# Redesigning a nanobody against a DUF309 domain-containing protein

The target is a DUF309 domain-containing protein from an Acidobacteriota bacterium.

Target sequence: MVLEDRSHDPKVLMAQGMDGLPENYLKGIELFNAGRFYECHEVLEEIWLRAEGTEREFLHALIQAAAALYHDQRGNLKGAEGVFIRAKRNFDSLPRIVMRLDIPGFVCLLEDYLAGTRRSGSIVNPPLIQLTDKNHD

Starting nanobody, numbered sequentially: QVQLQESGGGLVQAGGSLRLSCAASGTTIRRNETGWYRQAPGKEREFVATIYSDRPPFYADSVKGRFTISRDNAKNTVYLQMNSLKPEDTAVYYCAVVVDPFTSKLYWGQGTQVTVSS

Co-folded model of the target and the binder:
């Protein structure tokens, strides 16, 4: 099962999440892509409370992105814009890829969506998160 | 209860410098996004600078290169070093912190007046 003298290595114990990502992170992404932004923030917050450094900053910004879309769904367009501006600011300080998410690509999709494609009255979906492959640079 | 207290404001000649301080209680500066905003008479409050964790700070374009935000985690205090001050920098400066990313509610201090004379 595990190497005999590797059982004390904490990395060996991370088998529950896909590609070493926490289960609640993957669930949060699933909820985000389903447009269930309030529920998304609840599962991400559990990770965020215990996170440090870059991951905490990233989860903070991602929760703000969910909050912006939550406000947008409820017709609070000024609230959505205000929260998005802060989220973008926090994303801009981060590396390009954190927790398998391509941040500039995601921010661009989110910004375009909030800027008004949904307002045309067409069948426009919220931006979808597609996590990068673990073997992708 | 989150409380923020600014200090260090005053009157200064154009080209001069000031350092603002923001002492926090009821929250930890190290773990939360903290920043400075300012409000000139008759204008809306505007973003100046923010610091979060160990990432490089973020600045409004109007202050880049002149202002530096920093923090002292042991004192739970955030600073704004303001150099090369201009009359346009005249405003009440407010410290703010976000403790809940989903609500994104800003908790504010009382503000400190900065006046830059020609």
């Amino acid at each position: 099962m595990v190497l005999e003298d590797r059982s004390h290595d904490p990395k060996v114990l991370m088998a529950q999440g896909m590609d070493g990502l926490p289960e609640n992170y993957l669930k949060g992404i699933e909820l985000f892509n389903a447009g269930r932004f309030y529920e998304c923030h609840e599962v991400l917050e559990e990770i965020w409370l215990r996170a440090e450094g870059t991951e905490r900053e990233f989860l903070h910004a991602l929760i703000q992105a969910a909050a912006a879309l939550y406000h947008d769904q409820r017709g609070n367009l000024k609230g959505a814009e205000g929260v998005f501006i802060r989220a973008k600011r926090n994303f801009d300080s981060l590396p390009r890829i954190v927790m398998r998410l391509d941040i500039p690509g995601f921010v661009c999709l989110l910004e375009d969506y909030l800027a008004g494609t949904r307002r045309s009255g067409s069948i426009v979906n919220p931006p979808l998160i597609q996590l990068t492959d673990k073997n992708h640079d | 209860q989150v409380q923020l207290q600014e200090s260090g404001g005053g009157l200064v000649q154009a080209g001069g410098s000031l350092r603002l301080s923001c002492a926090a209680s009821g929250t930890t500066i190290r773990r939360n996004e903290t920043g400075w905003y300012r409000q000139a008479p008759g204008k809306e409050r505007e973003f100046v600078a923010t610091i979060y964790s160990d990432r490089p700070p973020f600045y409004a374009d109007s202050v880049k290169g002149r202002f530096t935000i920093s923090r002292d985690n042991a004192k739970n205090t955030v600073y704004l070093q303001m150099n090369s001050l201009k009359p346009e920098d005249t405003a009440v400066y407010y410290c703010a912190v976000v403790v809940d990313p989903f609500t994104s509610k800003l908790y504010w201090g009382q503000g400190t007046q900065v006046t830059v004379s020609s």

Every structure and every effect of a substitution described here is a computer prediction, not a measurement.

## L106V

Does the nanobody attach better after L106V? No, it is predicted to attach less well. L106, in CDR3, only grazes the target's R86, yet the valine mutant cannot be placed reliably on the target. So faint a contact hardly explains the loss.

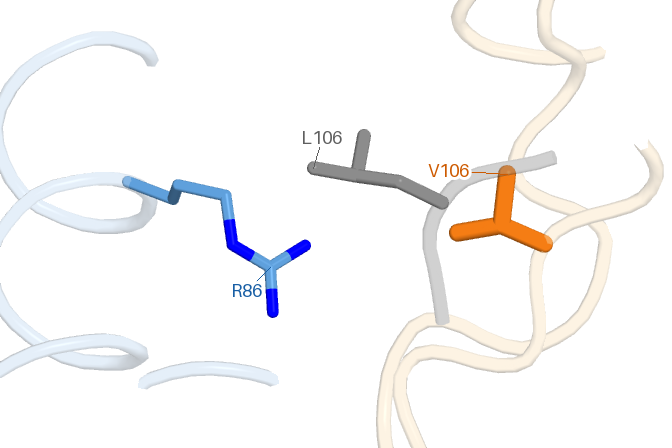
L106V beside R86, with the old side chain gray, the new one orange and the target's residue blue. Each close-up shows one of several predicted models, with close polar atoms joined by dashes; a bond that most other predictions lack is treated as absent in the text.

## V98D

Is V98D likely to hurt the interaction? No, it is expected to help greatly. Valine at this CDR3 position merely brushes the target's H60, whereas aspartate hydrogen-bonds to both H60 and Q64, suggesting that this polar patch wants a polar partner.

Elsewhere, the binder's Y52 gains a hydrogen bond to target W48, its R55 rearranges its hydrogen bonds, and its R30 and R55 lose salt bridges. This mutant becomes the baseline.

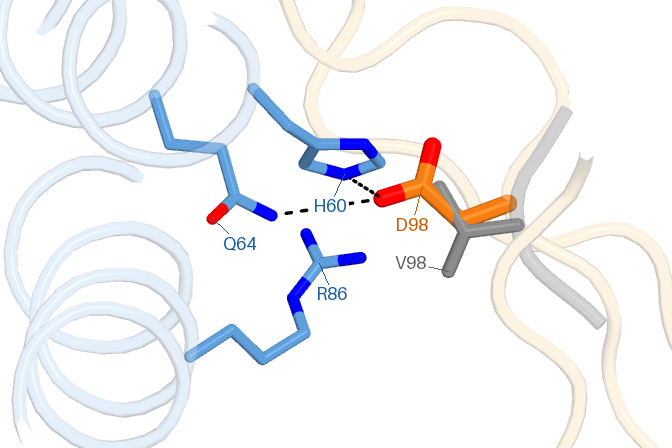
V98D with the target's H60, Q64 and R86.

## Y52V

Is the interaction reinforced by Y52V? No, it is predicted to be undermined. Y52, in CDR2, hydrogen-bonds to the target's W48 and H60 and rests against E57 and H60. Valine, short and without a hydroxyl, only skims E57. The binder's R31 also loses its salt bridge to target E52.

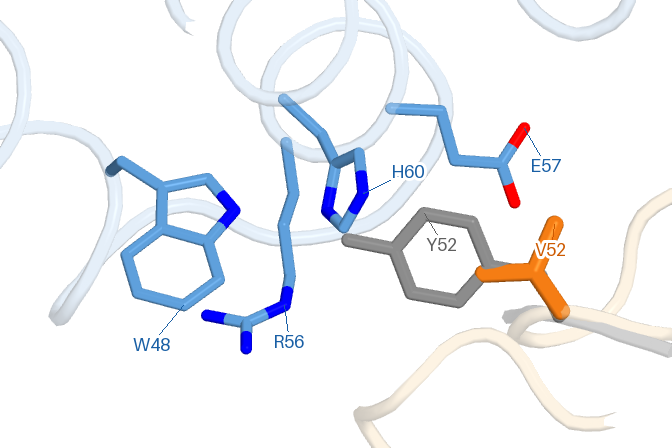
Y52V with the target's W48, R56, E57 and H60.

## E33H

Does E33H affect binding? It seems to: predicted binding weakens sharply. E33, in CDR1, hydrogen-bonds to the target's N90. A histidine ring may fit poorly where the flexible glutamate lies, but the modelled complex is too uncertain to show this.

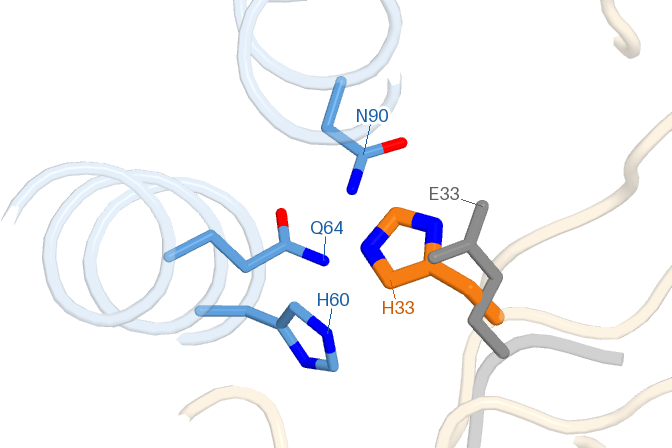
E33H with the target's H60, Q64 and N90.

## S53D

Is S53D bad news? Yes, computed binding suffers. S53, in CDR2, sits against the target's E57 and hydrogen-bonds to it. Aspartate makes only glancing contact with target G53, R56 and E57. The likely trouble is that a hydrogen-bond donor gives way to a negative charge beside another negative charge.

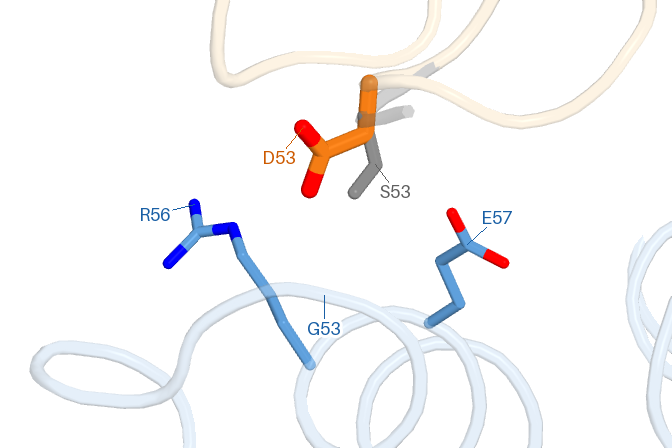
S53D with the target's G53, R56 and E57.

## Y52D

Does the binder hold on better with Y52D? No, its predicted hold is far weaker, and no dependable arrangement of the complex emerges. Aspartate removes the tyrosine that engages the target's W48, E57 and H60, and it may also repel E57.

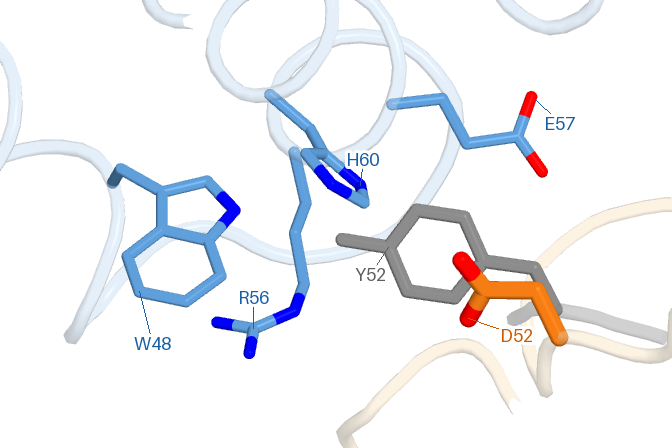
Y52D with the target's W48, R56, E57 and H60.

## Y52T

Might Y52T hurt the interaction? Yes, it is expected to. Threonine touches and hydrogen-bonds to the target's E57, but lacks tyrosine's links to W48 and H60. The binder's S53 meanwhile loses its own hold on E57. A hydroxyl on a short side chain apparently cannot stand in for one on a ring.

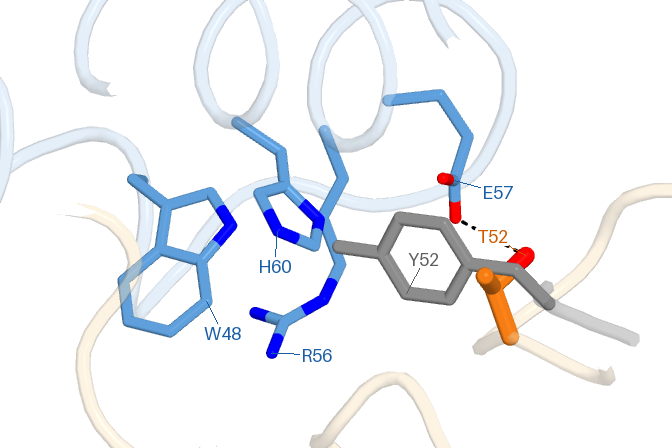
Y52T with the target's W48, R56, E57 and H60.

## L106G

Would L106G strengthen the interaction? No, the modelled interaction is weaker. In the baseline, L106 lies against the target's R86, while glycine keeps no lasting contact. The hydrogen bond from binder Y52 to target W48 also disappears. With valine faring poorly too, leucine's reach seems to matter.

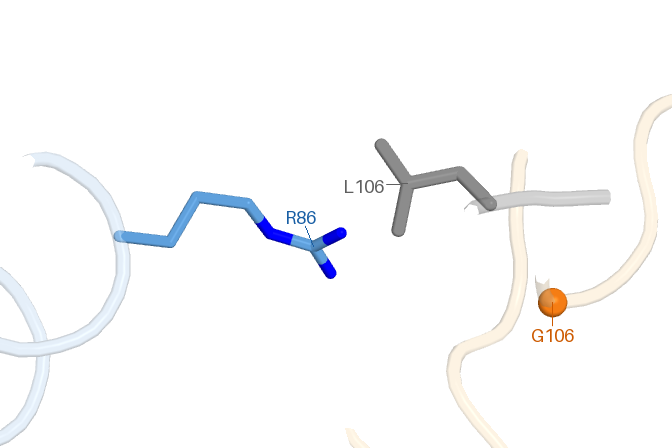
L106G with the target's R86.

## S53P/F58R/S104N

Does S53P/F58R/S104N change binding? It appears to: computed binding falls steeply, and the mutant has no trustworthy position on the target. In the baseline, S53 hydrogen-bonds to target E57 and F58 leans on target R89. S104 touches target H71 and V83, and its backbone bonds to R86.

Proline removes a donor, and arginine could repel R89, but no single substitution can be blamed.

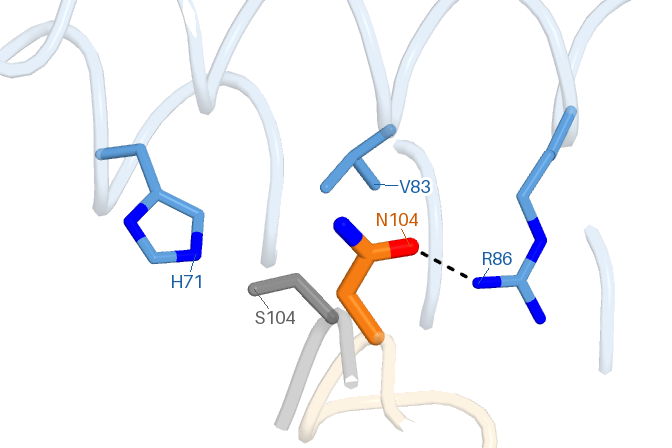
The S104N substitution with the target's H71, V83 and R86.

## D98T

Does D98T spell trouble? Yes, predicted binding suffers. Threonine gives up aspartate's hydrogen bonds to the target's H60 and Q64 and scarcely reaches R86. A restored salt bridge between binder R55 and target E57 does not make up the difference. The site seems to need the carboxylate, beyond mere polarity.

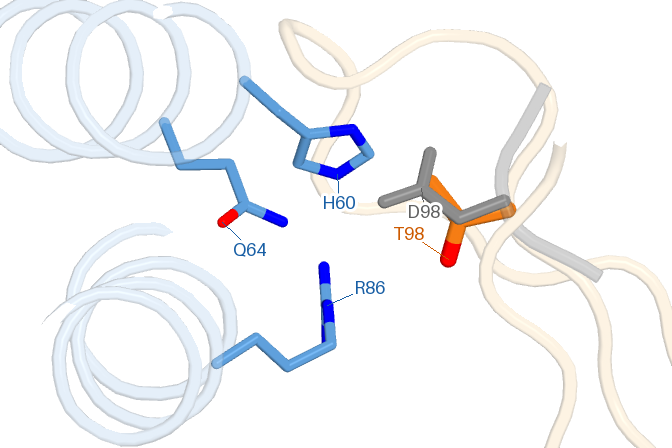
D98T with the target's H60, Q64 and R86.

## S104D

After S104D, does the nanobody attach better? Yes, it is predicted to attach far better. Aspartate at this CDR3 position keeps serine's contact with the target's H71. It trades the V83 contact and the backbone bond to R86 for contact with G79 and a hydrogen bond to N76, plausibly because the carboxylate reaches farther. The binder's F102 also picks up target A66. S104D joins V98D in the baseline.

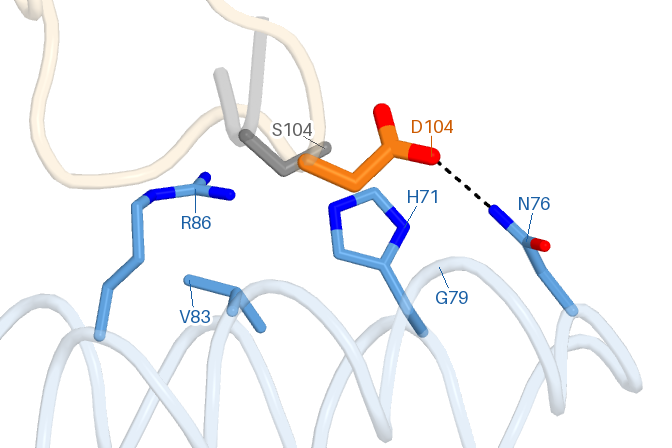
S104D with the target's H71, N76, G79, V83 and R86.

## Y52V

Is Y52V likely to hurt this new baseline? Yes, the predicted damage is large. Valine again forfeits the hydrogen bonds to the target's W48 and H60, leaving only faint contact with E57 and N90. The binder's R55 regains its salt bridge to E57 but stops resting on N90. The gain in CDR3 does not appear to make tyrosine dispensable.

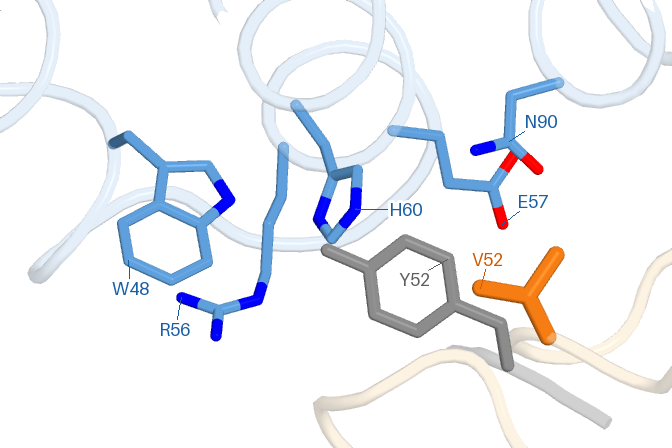
Y52V with the target's W48, E57, H60 and N90.

## N32Y/E33P/S53T

Is the interaction reinforced by N32Y/E33P/S53T? Yes, it is expected to be. Where N32 hardly meets the target's W48 and R56, Y32 settles against W48. P33 exchanges glutamate's hydrogen bond to target N90 for packing against H60 and N90. T53 bonds to target E57 through its backbone. The binder's Y52 also leaves E57 and hydrogen-bonds to N90 and the backbone of R89.

Closer packing by the CDR1 rings may explain the gain, though the substitutions are not tested separately. All three enter the baseline.

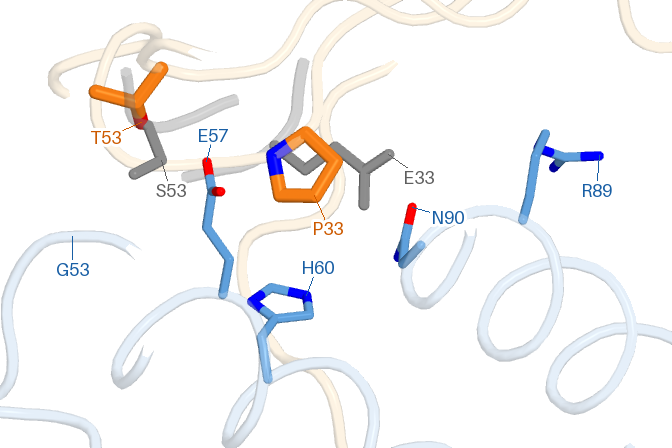
E33P/S53T with the target's G53, E57, H60, R89 and N90.

## F102P

Does F102P make a difference? It seems to: modelled binding weakens. F102, in CDR3, nestles among the target's helical residues F37, Y38, H41, I63, A67 and Y70. Proline reaches only H41 and I63, probably leaving this largely aromatic, hydrophobic pocket underfilled. The binder's D104 also loses target N76 and G79.

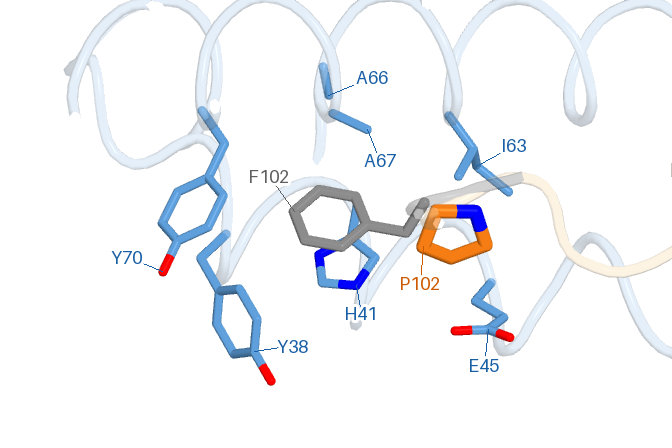
F102P with the target's Y38, H41, I63, A67 and Y70.

## Y52R/R55W/P101L

Is Y52R/R55W/P101L bad news? Yes, predicted binding suffers badly. In the baseline, Y52 bonds to target R89 and N90. R55 forms a salt bridge with target E57 and hydrogen bonds to S93 and the backbones of N90 and D92. P101 fits against target W48, H60, I63 and Q64.

The mutant may disrupt both this polar network and the shape of CDR3, but it cannot be positioned with confidence, and the three effects cannot be separated.

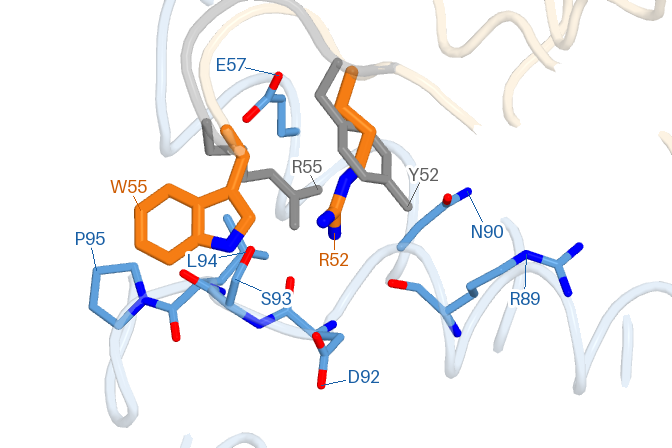
Y52R/R55W laid onto the earlier design's pose, with the target's E57, R89, N90, D92, S93 and L94.

## Y52A

Does Y52A let the binder attach better? No, it is computed to attach less well. Alanine abandons tyrosine's bonds to the target's R89 and N90 and just brushes E57. The binder's P33 and D98 lose their contacts with N90 too, suggesting that tyrosine helps seat its neighbours.

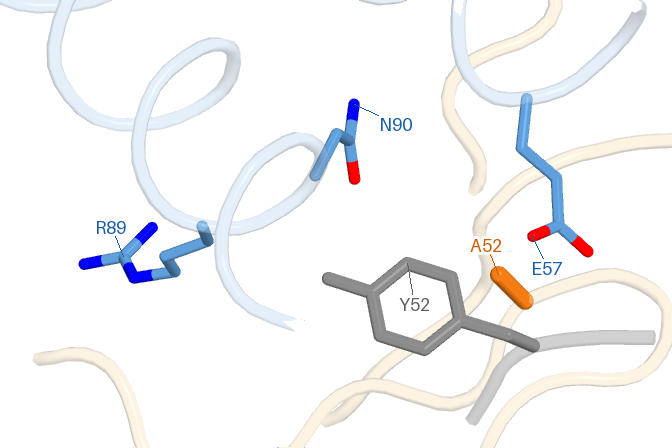
Y52A with the target's E57, R89 and N90.

## What the target wants

The best design carries N32Y/E33P/S53T/V98D/S104D. Its interface is modelled with confidence, and it is predicted to bind far better than the starting nanobody.

Final sequence: QVQLQESGGGLVQAGGSLRLSCAASGTTIRRYPTGWYRQAPGKEREFVATIYTDRPPFYADSVKGRFTISRDNAKNTVYLQMNSLKPEDTAVYYCAVDVDPFTDKLYWGQGTQVTVSS

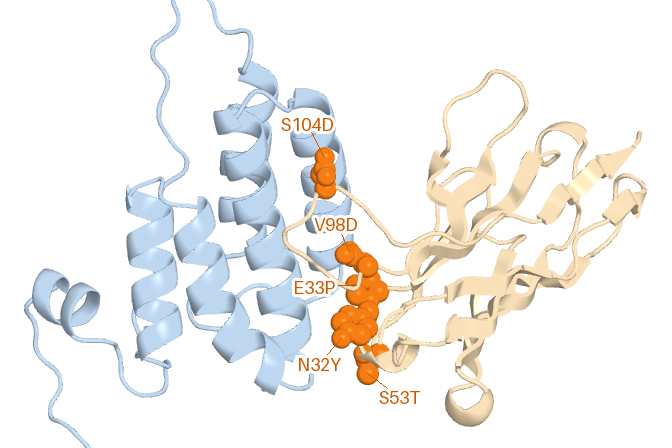
The whole final complex, with the target pale blue, the binder pale orange and the side chains that differ from the start as orange spheres.

The predictions most clearly favor aspartate at binder positions 98, facing the target's H60, Q64, N90 and R86, and 104, facing its N76. Nearby they favor nonpolar bulk: an aromatic ring at 102 among the target's helices, and leucine at 106 against its R86. At 52, tyrosine beats every replacement tried.

Other preferences rest on grouped substitutions. The binder's Y32, P33 and T53 are favored together, and keeping R55 and P101 is sensible given their modelled contacts.

The predictions argue against shorter side chains at 52 and 106, proline at 102, threonine at 98, histidine at 33, and aspartate at 52 or 53 beside the target's E57. Aspartate is favored where the target offers hydrogen-bond donors, and disfavored where it meets another negative charge.